Q: The target is a lipoate–protein ligase from Halobacteriales, or possibly one domain of it: MSPRASRKIPDGKLVRVDLDVSDRIDRATITGDFFVEPPSARAAFETAIEGHPRTVDRDRLLDALAAVEATPIGFSIDDLADVTREALDG

The starting binder is a nanobody: EVQLVESGGGLVQPGGSLRLSCAASGFKSRGYLMSWVRQAPGKGLEWIGRIFGGGTTYYNPSLQSLVTISRDNSKNTLYLQMNSLRAEDTATYYCAREYSGYGEFDYWGQGTTVTVSS

Here is the predicted structure of the unmutated complex.
Amino acid sequence: MSPRASRKIPDGKLVRVDLDVSDRIDRATITGDFFVEPPSARAAFETAIEGHPRTVDRDRLLDALAAVEATPIGFSIDDLADVTREALDG
Amino acid sequence: EVQLVESGGGLVQPGGSLRLSCAASGFKSRGYLMSWVRQAPGKGLEWIGRIFGGGTTYYNPSLQSLVTISRDNSKNTLYLQMNSLRAEDTATYYCAREYSGYGEFDYWGQGTTVTVSS
């Protein structure tokens, strides 16, 4: 089963996270009608999520995502960490 | 409760330096783009710069040589260092949280006033 979650951000965009998970997050796919500057940062966010244990806590995810140098448009890094945890829990 | 509290303002002589602080509470500031903005008396808002969660900064090009934004994650606090201050730097200085990336700030501090005068 592929964990996933989505969130409609108030005054923002839809953010969806789909995960392929074993004992670790093997692959992360972030989709939605948001933008990110530069566009390459979407892949960087996905890479920041991948490789963590499925039990990774929110603060560690937030640290990894926050290290990506990007301007999210329609969501926050905090939102992305939350949606990723929701996907893992679900 | 999300709160931003600026401090460190005051009277400073031309050519002086000053460091302003923005204490954030109710959220982790590194999960948001955070900005410093100022408003001189009778003028509009002027964006100073932005800091990313990882510490990278972007500045208003007209102010870049005069200011440095930094952060202390252990204190959830942002700083604005200002050098070589001039009379035109007299303003109320605010920190602000960018909510959505559409150039909108959803939380602002009360501001701290800097007066540059002989």
């Amino acid at each position: 089963m592929s964990p996933r979650a989505s969130r409609k951000i108030p005054d923002g965009k839809l953010v969806r996270v789909d995960l392929d998970v074993s004992d670790r997050i093997d692959r992360a796919t972030i989709t939605g009608d948001f933008f990110v500057e530069p566009p390459s940062a979407r892949a960087a966010f996905e890479t920041a999520i991948e490789g963590h244990p499925r039990t990774v806590d929110r603060d560690r995810l937030l640290d990894a995502l926050a290290a990506v140098e990007a301007t999210p448009i329609g969501f926050s890094i905090d939102d992305l960490a939350d949606v990723t945890r929701e996907a893992l829990d679900g | 409760e999300v709160q931003l509290v600026e401090s460190g303002g005051g009277l400073v002589q031309p050519g002086g330096s000053l460091r302003l602080s923005c204490a954030a509470s109710g959220f982790k500031s590194r999960g948001y783009l955070m900005s410093w903005v100022r408003q001189a008396p009778g003028k509009g808002l002027e964006w100073i710069g932005r800091i990313f969660g990882g510490g990278t900064t972007y500045y208003n090009p007209s102010l870049q040589s005069l200011v440095t934004i930094s952060r202390d994650n252990s204190k959830n606090t942002l700083y604005l260092q200002m050098n070589s201050l001039r009379a035109e730097d007299t303003a109320t200085y605010y920190c602000a949280r960018e909510y959505s990336g559409y150039g909108e700030f959803d939380y602002w501090g009360q501001g701290t006033t800097v007066t540059v005068s002989s």

Which part of the target are we looking at?

A: A surface where helices bearing Asp59, Leu62, Asp63, Ala66 and Asp78 lie beside the stretch from Glu69 to Gly74 and the segment from Asp11 to Lys13. Numbering is sequential along each chain, not by an antibody scheme. All structures and outcomes here are computed predictions, with no binding measurements behind them. Each mutant is compared with the working design, the best so far.

Q: What happens with F52M and G54E in the binder's CDR2 loop, plus G101R in CDR3?

A: The predicted effect is negative. The mutations remove an aromatic ring and put charges on two former glycines. Neither the starting nanobody nor this mutant is placed reliably on the target, so contacts cannot explain the difference.

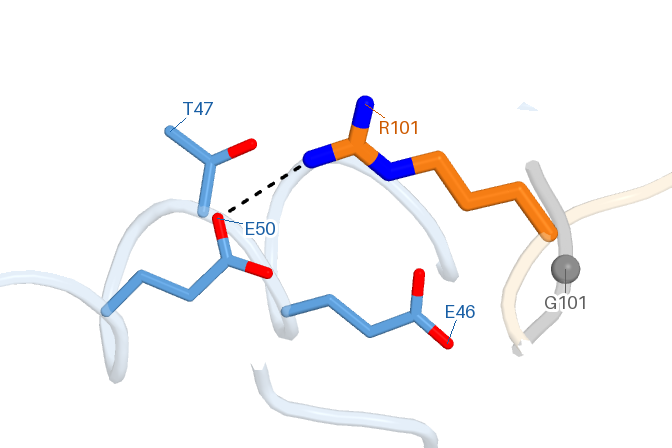
G101R near target Glu46, Thr47 and Glu50, with the old binder overlaid on the new pose, the old side chain gray, the new orange and target residues blue. Dashes in these pictures mark polar contacts in a single prediction; the text counts only contacts that most of the models share.

Q: What about R30H and G31R in CDR1, with Y99M in CDR3?

A: Computed binding goes down. The arginine effectively shifts one place along CDR1 and CDR3 loses a ring, with still no dependable binding position.

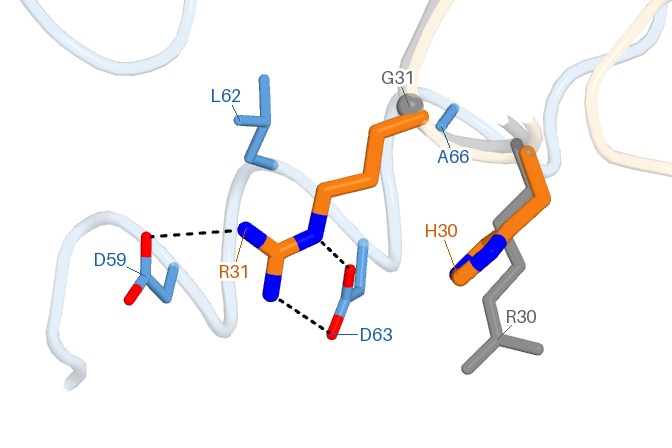
G31R and R30H, overlaid near target Asp59, Leu62, Asp63 and Ala66.

Q: And G31H, F52Y and G53N?

A: This mutant is expected to be a weaker binder. CDR1 and CDR2 gain groups capable of hydrogen bonding, but the placement is too uncertain to assign them partners.

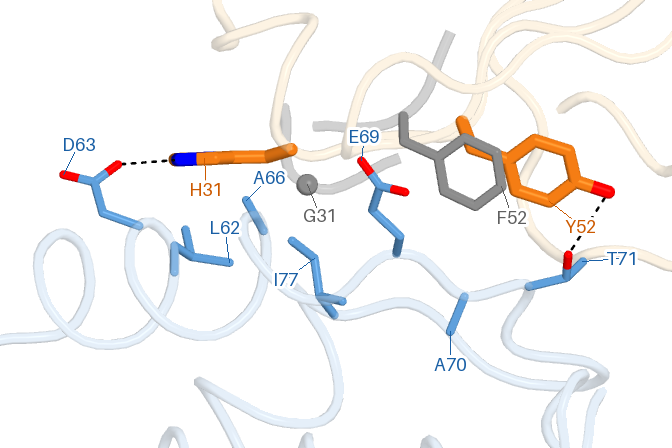
G31H and F52Y with target Leu62, Ala66, Glu69 and Ile77.

Q: How do G31Y, G53V and Y102V fare?

A: Their predicted effect is negative. A tyrosine in CDR1 and a valine in each of the other loops offer surfaces for packing, yet no convincing complex emerges.

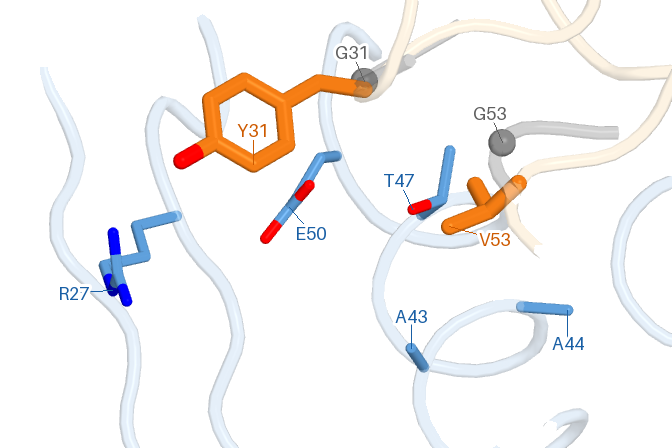
G31Y and G53V, overlaid near target Arg27, Ala43, Thr47 and Glu50.

Q: What do R30W, G31R and S100M do?

A: Computed binding goes down. With bulkier side chains in CDR1 and CDR3, the nanobody still has no defined position. The starting sequence remains the working design.

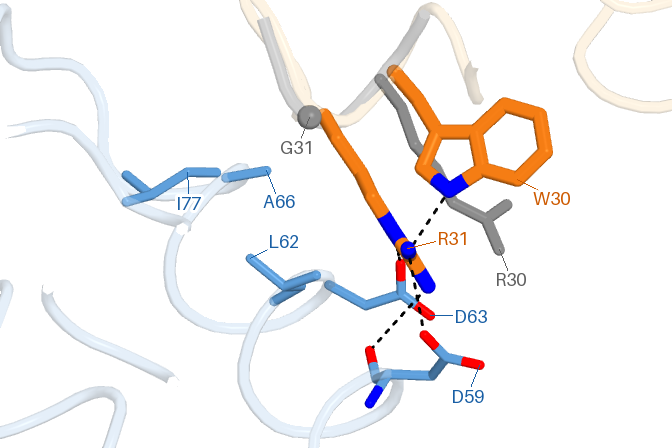
G31R and R30W, overlaid near target Asp59, Leu62 and Asp63.

Q: What about K28P in CDR1 with Y102R in CDR3?

A: Computed binding goes up sharply, and this becomes the working design. The nanobody now has a well-defined position, with its Pro28 resting against target Leu62 and Asp78, while its Arg102 only grazes target Ile73. Proline restricts the backbone and offers a compact nonpolar ring, which may help CDR1 fit the helices. The mutations come together, though, so neither can take the credit alone.

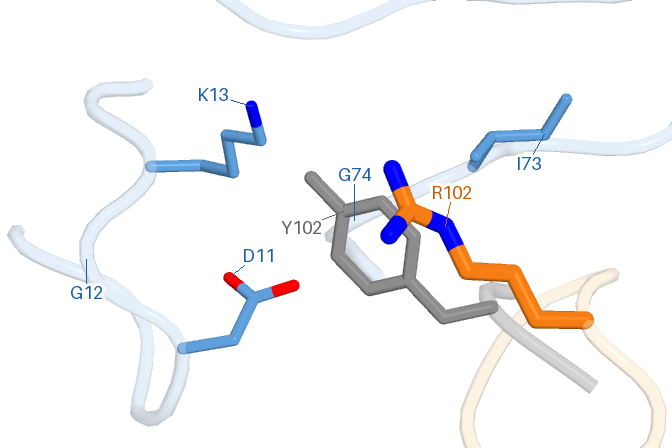
Y102R with target Asp11, Lys13, Ile73 and Gly74.

Q: From there, what do R30K, Y32H and Y99T do?

A: The predicted effect is strongly negative, and the defined placement is lost. In the working design, binder Arg30 forms salt bridges to target Asp59 and Asp63, hydrogen bonds to the Asp59 backbone, and lies against Leu62 and Ala66. Binder Tyr32 contacts target Ser76 and Asp78, hydrogen bonding to the latter, whereas binder Tyr99 only brushes the target. Lysine keeps the charge but lacks arginine's broad hydrogen-bonding head, and histidine may fall short of tyrosine's reach.

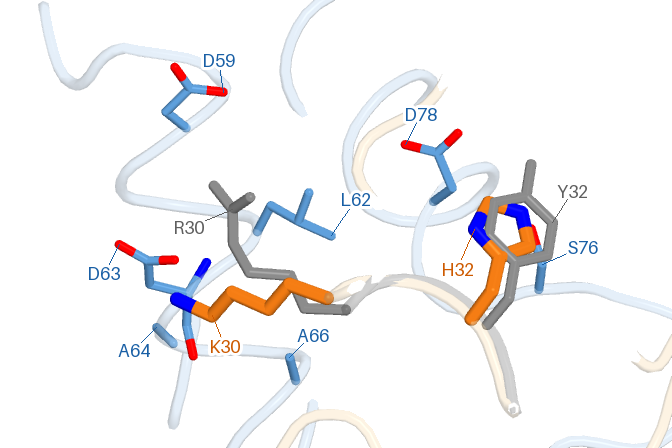
R30K and Y32H, overlaid near target Asp59, Asp63, Ser76 and Asp78.

Q: And R30P with Y32I?

A: This is expected to be a much weaker binder, and it has no settled position. Proline cannot replace Arg30's salt bridges, and isoleucine has no hydroxyl to offer target Asp78. Either loss could contribute.

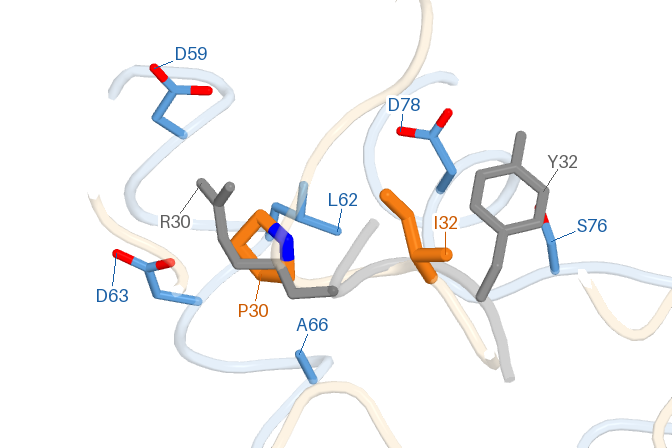
R30P and Y32I, overlaid near target Asp59, Asp63, Ser76 and Asp78.

Q: What comes of T56S in CDR2, with Y99N and G101F in CDR3?

A: The predicted effect is positive, and all three are carried forward. Binder Gly101 only skims target Thr71 and Pro72, whereas Phe101 lies against Asp11, Gly12, Lys13 and Gly74. The target's glycines leave backbone accessible to a flat ring, a plausible source of the gain, though no mutant isolates it. Binder Ser56 keeps threonine's packing and hydrogen bond with target Glu69. Asn99 gives up tyrosine's faint contact with target Pro10 and Phe75.

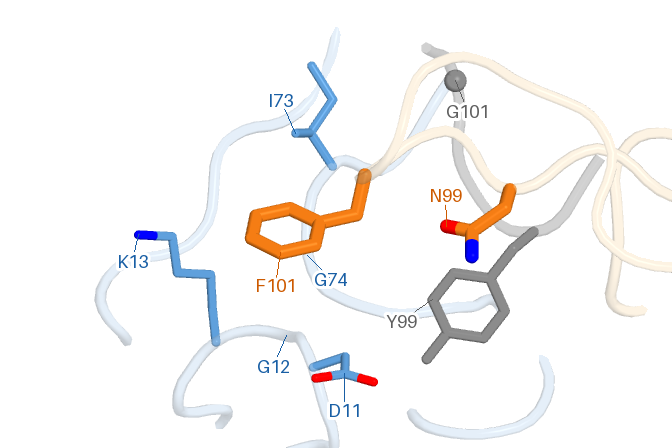
G101F and Y99N, overlaid near target Asp11, Gly12, Lys13 and Gly74.

Q: How about R30Y and G31L?

A: Computed binding goes down steeply, leaving no reliable complex. Tyrosine lacks the charge that pairs Arg30 with the target's aspartates. Binder Gly31 makes backbone-to-backbone hydrogen bonds with target Ile77 and Asp78, and so close an approach may leave no room for leucine.

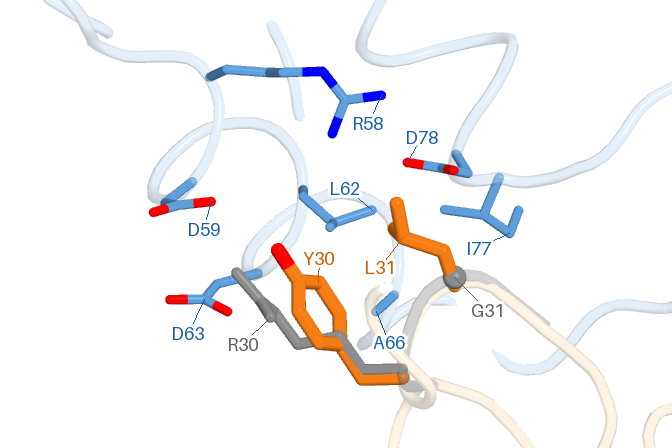
G31L and R30Y, overlaid near target Asp59, Asp63, Ile77 and Asp78.

Q: What is the effect of P28D, S56D and R102H?

A: The predicted effect is strongly negative, and the placement becomes uncertain. Binder Pro28 sits against target Leu62 and Asp78, and Ser56 bonds to target Glu69, so both new aspartates would face like charges. Histidine also removes most of the positive charge at binder position 102, which lightly touches target Asp11. Repulsion is a reasonable inference.

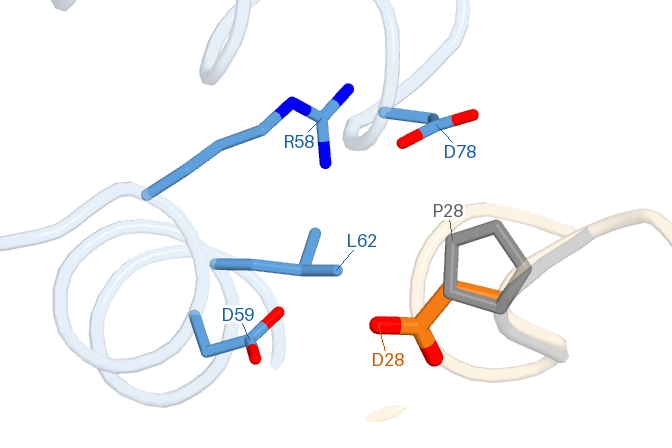
P28D, overlaid near target Arg58, Asp59, Leu62 and Asp78.

Q: And P28W, S100W and F101H?

A: The mutant is expected to be a far weaker binder, with no clear position. Tryptophan may be too large for Pro28's spot, or for the place where binder Ser100 grazes target Pro72 and Ile73. Histidine also puts a smaller, more polar ring where Phe101 covers the target's glycines.

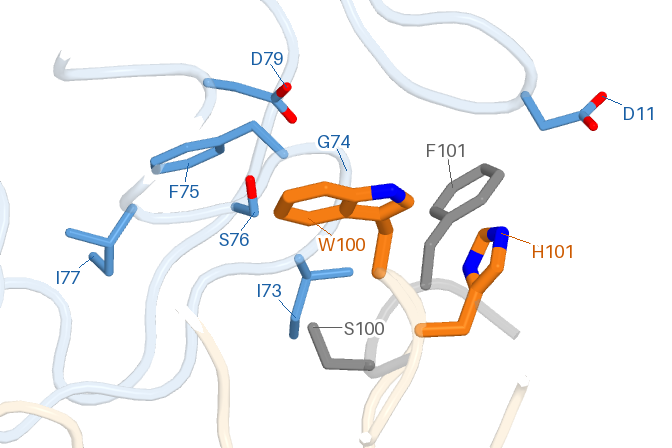
S100W and F101H, overlaid near target Asp11, Ile73, Gly74 and Phe75.

Q: What about G54M in CDR2, with S100L and E104R in CDR3?

A: This is expected to be a stronger binder, and it becomes the working design. Binder Gly54 makes a backbone hydrogen bond with target Ala66, which Met54 trades for packing against Asp63, Ala66 and Ala67. Leu100 settles against target Ile73, which serine only brushes. Both put nonpolar side chains on largely nonpolar surface, which may explain the gain.

Binder Arg104 has no consistent partner, though its charge may suit this acidic site. Elsewhere, binder Arg102 now leans on target Asp11, and Arg30 loses touch with target Ala66.

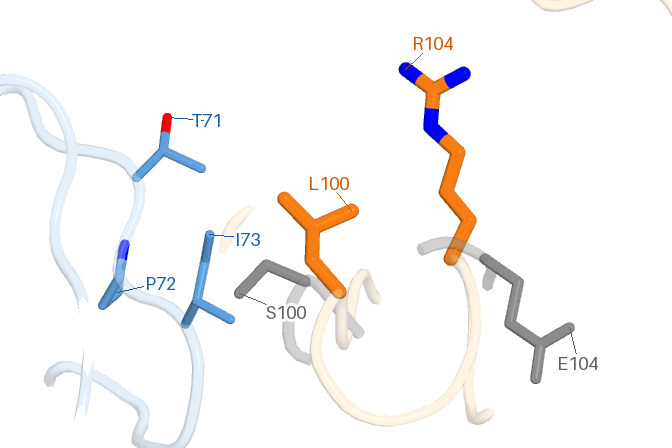
S100L and E104R with target Thr71, Pro72 and Ile73.

Q: How do R30H and G31T compare with that?

A: Computed binding goes down a long way, and the nanobody loses its defined position. Histidine is shorter than arginine and mostly neutral, so probably a poor partner for target Asp59 and Asp63. Branched threonine may disturb Gly31's backbone bonds to target Ile77 and Asp78.

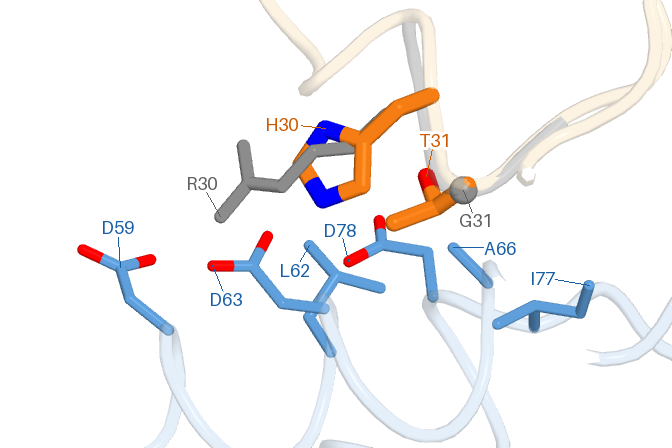
R30H and G31T, overlaid near target Asp59, Asp63, Ile77 and Asp78.

Q: What happens with P28K, R30K and M54G?

A: The predicted effect is strongly negative, although the complex stays well defined. Binder Lys30 keeps both salt bridges. Lys28 still touches target Leu62 and adds a salt bridge to Asp59, but loses proline's contact with Asp78. Gly54 regains its backbone bond to target Ala66 at the cost of methionine's packing. Binder Tyr32 also loses its hydrogen bond to target Asp78, while Leu100 picks up target Thr71. Apparently an extra salt bridge does not make up for these losses.

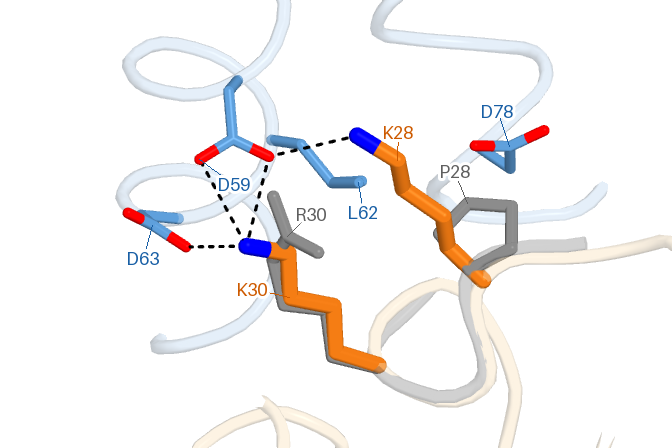
R30K and P28K with target Asp59, Leu62, Asp63 and Asp78.

Q: And R30G with R50Y in CDR2?

A: A much weaker binder is expected, with no trustworthy placement. Glycine removes the side chain that pairs with target Asp59 and Asp63. Binder Arg50 only skims target Thr71, so R30G is the likelier cause, but R50Y also removes a positive charge and may contribute.

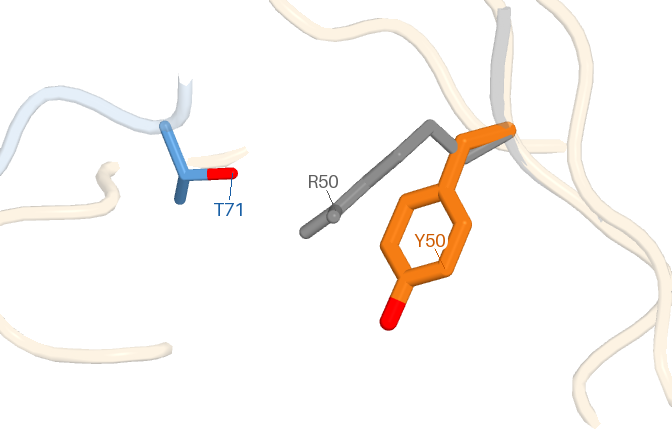
R50Y, overlaid near target Thr71.

Q: What do P28K and R30D give?

A: Computed binding goes down sharply, and the position is again unresolved. Asp30 would face the target's Asp59 and Asp63, probably turning attraction into repulsion. The binder also loses the proline ring that rests on target Leu62 and Asp78.

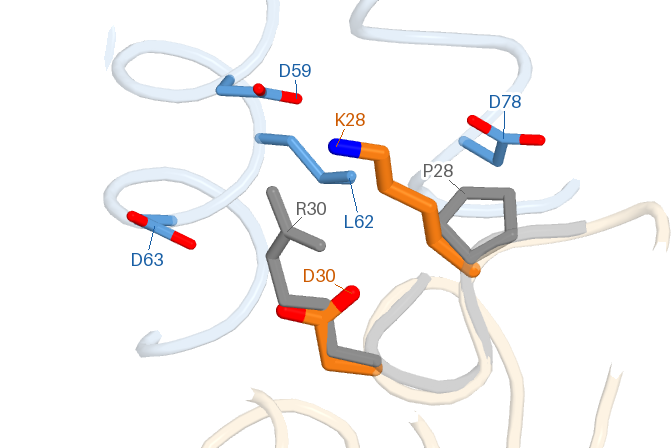
R30D and P28K, overlaid near target Asp59, Leu62, Asp63 and Asp78.

Q: How about R30T, L33F and F52R?

A: The predicted effect is strongly negative, with no dependable complex. Threonine cannot form Arg30's salt bridges. Binder Leu33 fits against target Thr71, where phenylalanine may be too bulky, and binder Phe52 lies on target Glu69 and Ala70. Arginine could in principle pair with that glutamate, but it does not rescue this combination.

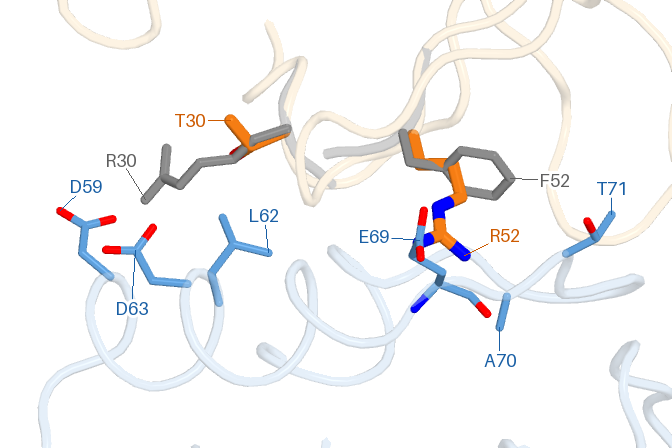
F52R and R30T, overlaid near target Asp59, Asp63, Glu69 and Ala70.

Q: Which design is best overall?

A: The one carrying K28P, G54M, T56S, Y99N, S100L, G101F, Y102R and E104R. It is expected to be a far stronger binder than the start, and its interface is predicted with confidence. Its sequence is: EVQLVESGGGLVQPGGSLRLSCAASGFPSRGYLMSWVRQAPGKGLEWIGRIFGMGSTYYNPSLQSLVTISRDNSKNTLYLQMNSLRAEDTATYYCARENLFRGRFDYWGQGTTVTVSS

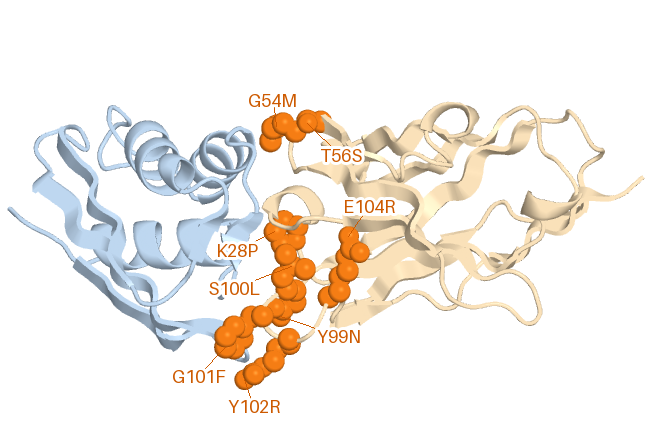
The whole final complex, with the target pale blue, the binder pale orange and side chains that differ from the start as orange spheres.

Q: So what does this target want from a binder?

A: The predictions favor a CDR1 fitted closely to the acidic helices. That means a compact Pro28 on target Leu62 and Asp78, Arg30 bridging Asp59 and Asp63, Gly31 bonding to the backbone of Ile77 and Asp78, and Tyr32 hydrogen bonding to Asp78.

Around that, they favor nonpolar binder side chains: Leu33 on target Thr71, Phe52 on Glu69 and Ala70, Met54 over Ala66 and Ala67, Leu100 on Ile73, and Phe101 across the patch around Gly12 and Gly74. A small hydroxyl side chain at binder position 56 suits target Glu69, and binder Arg102 forms a salt bridge with target Asp11.

They disfavor combinations that replace the binder's Arg30 or Tyr32, enlarge Gly31, put tryptophan at 28 and 100, or place acids at 28, 30 or 56, opposite the target's own. Every mutant changes several residues, so each single-position preference remains an inference.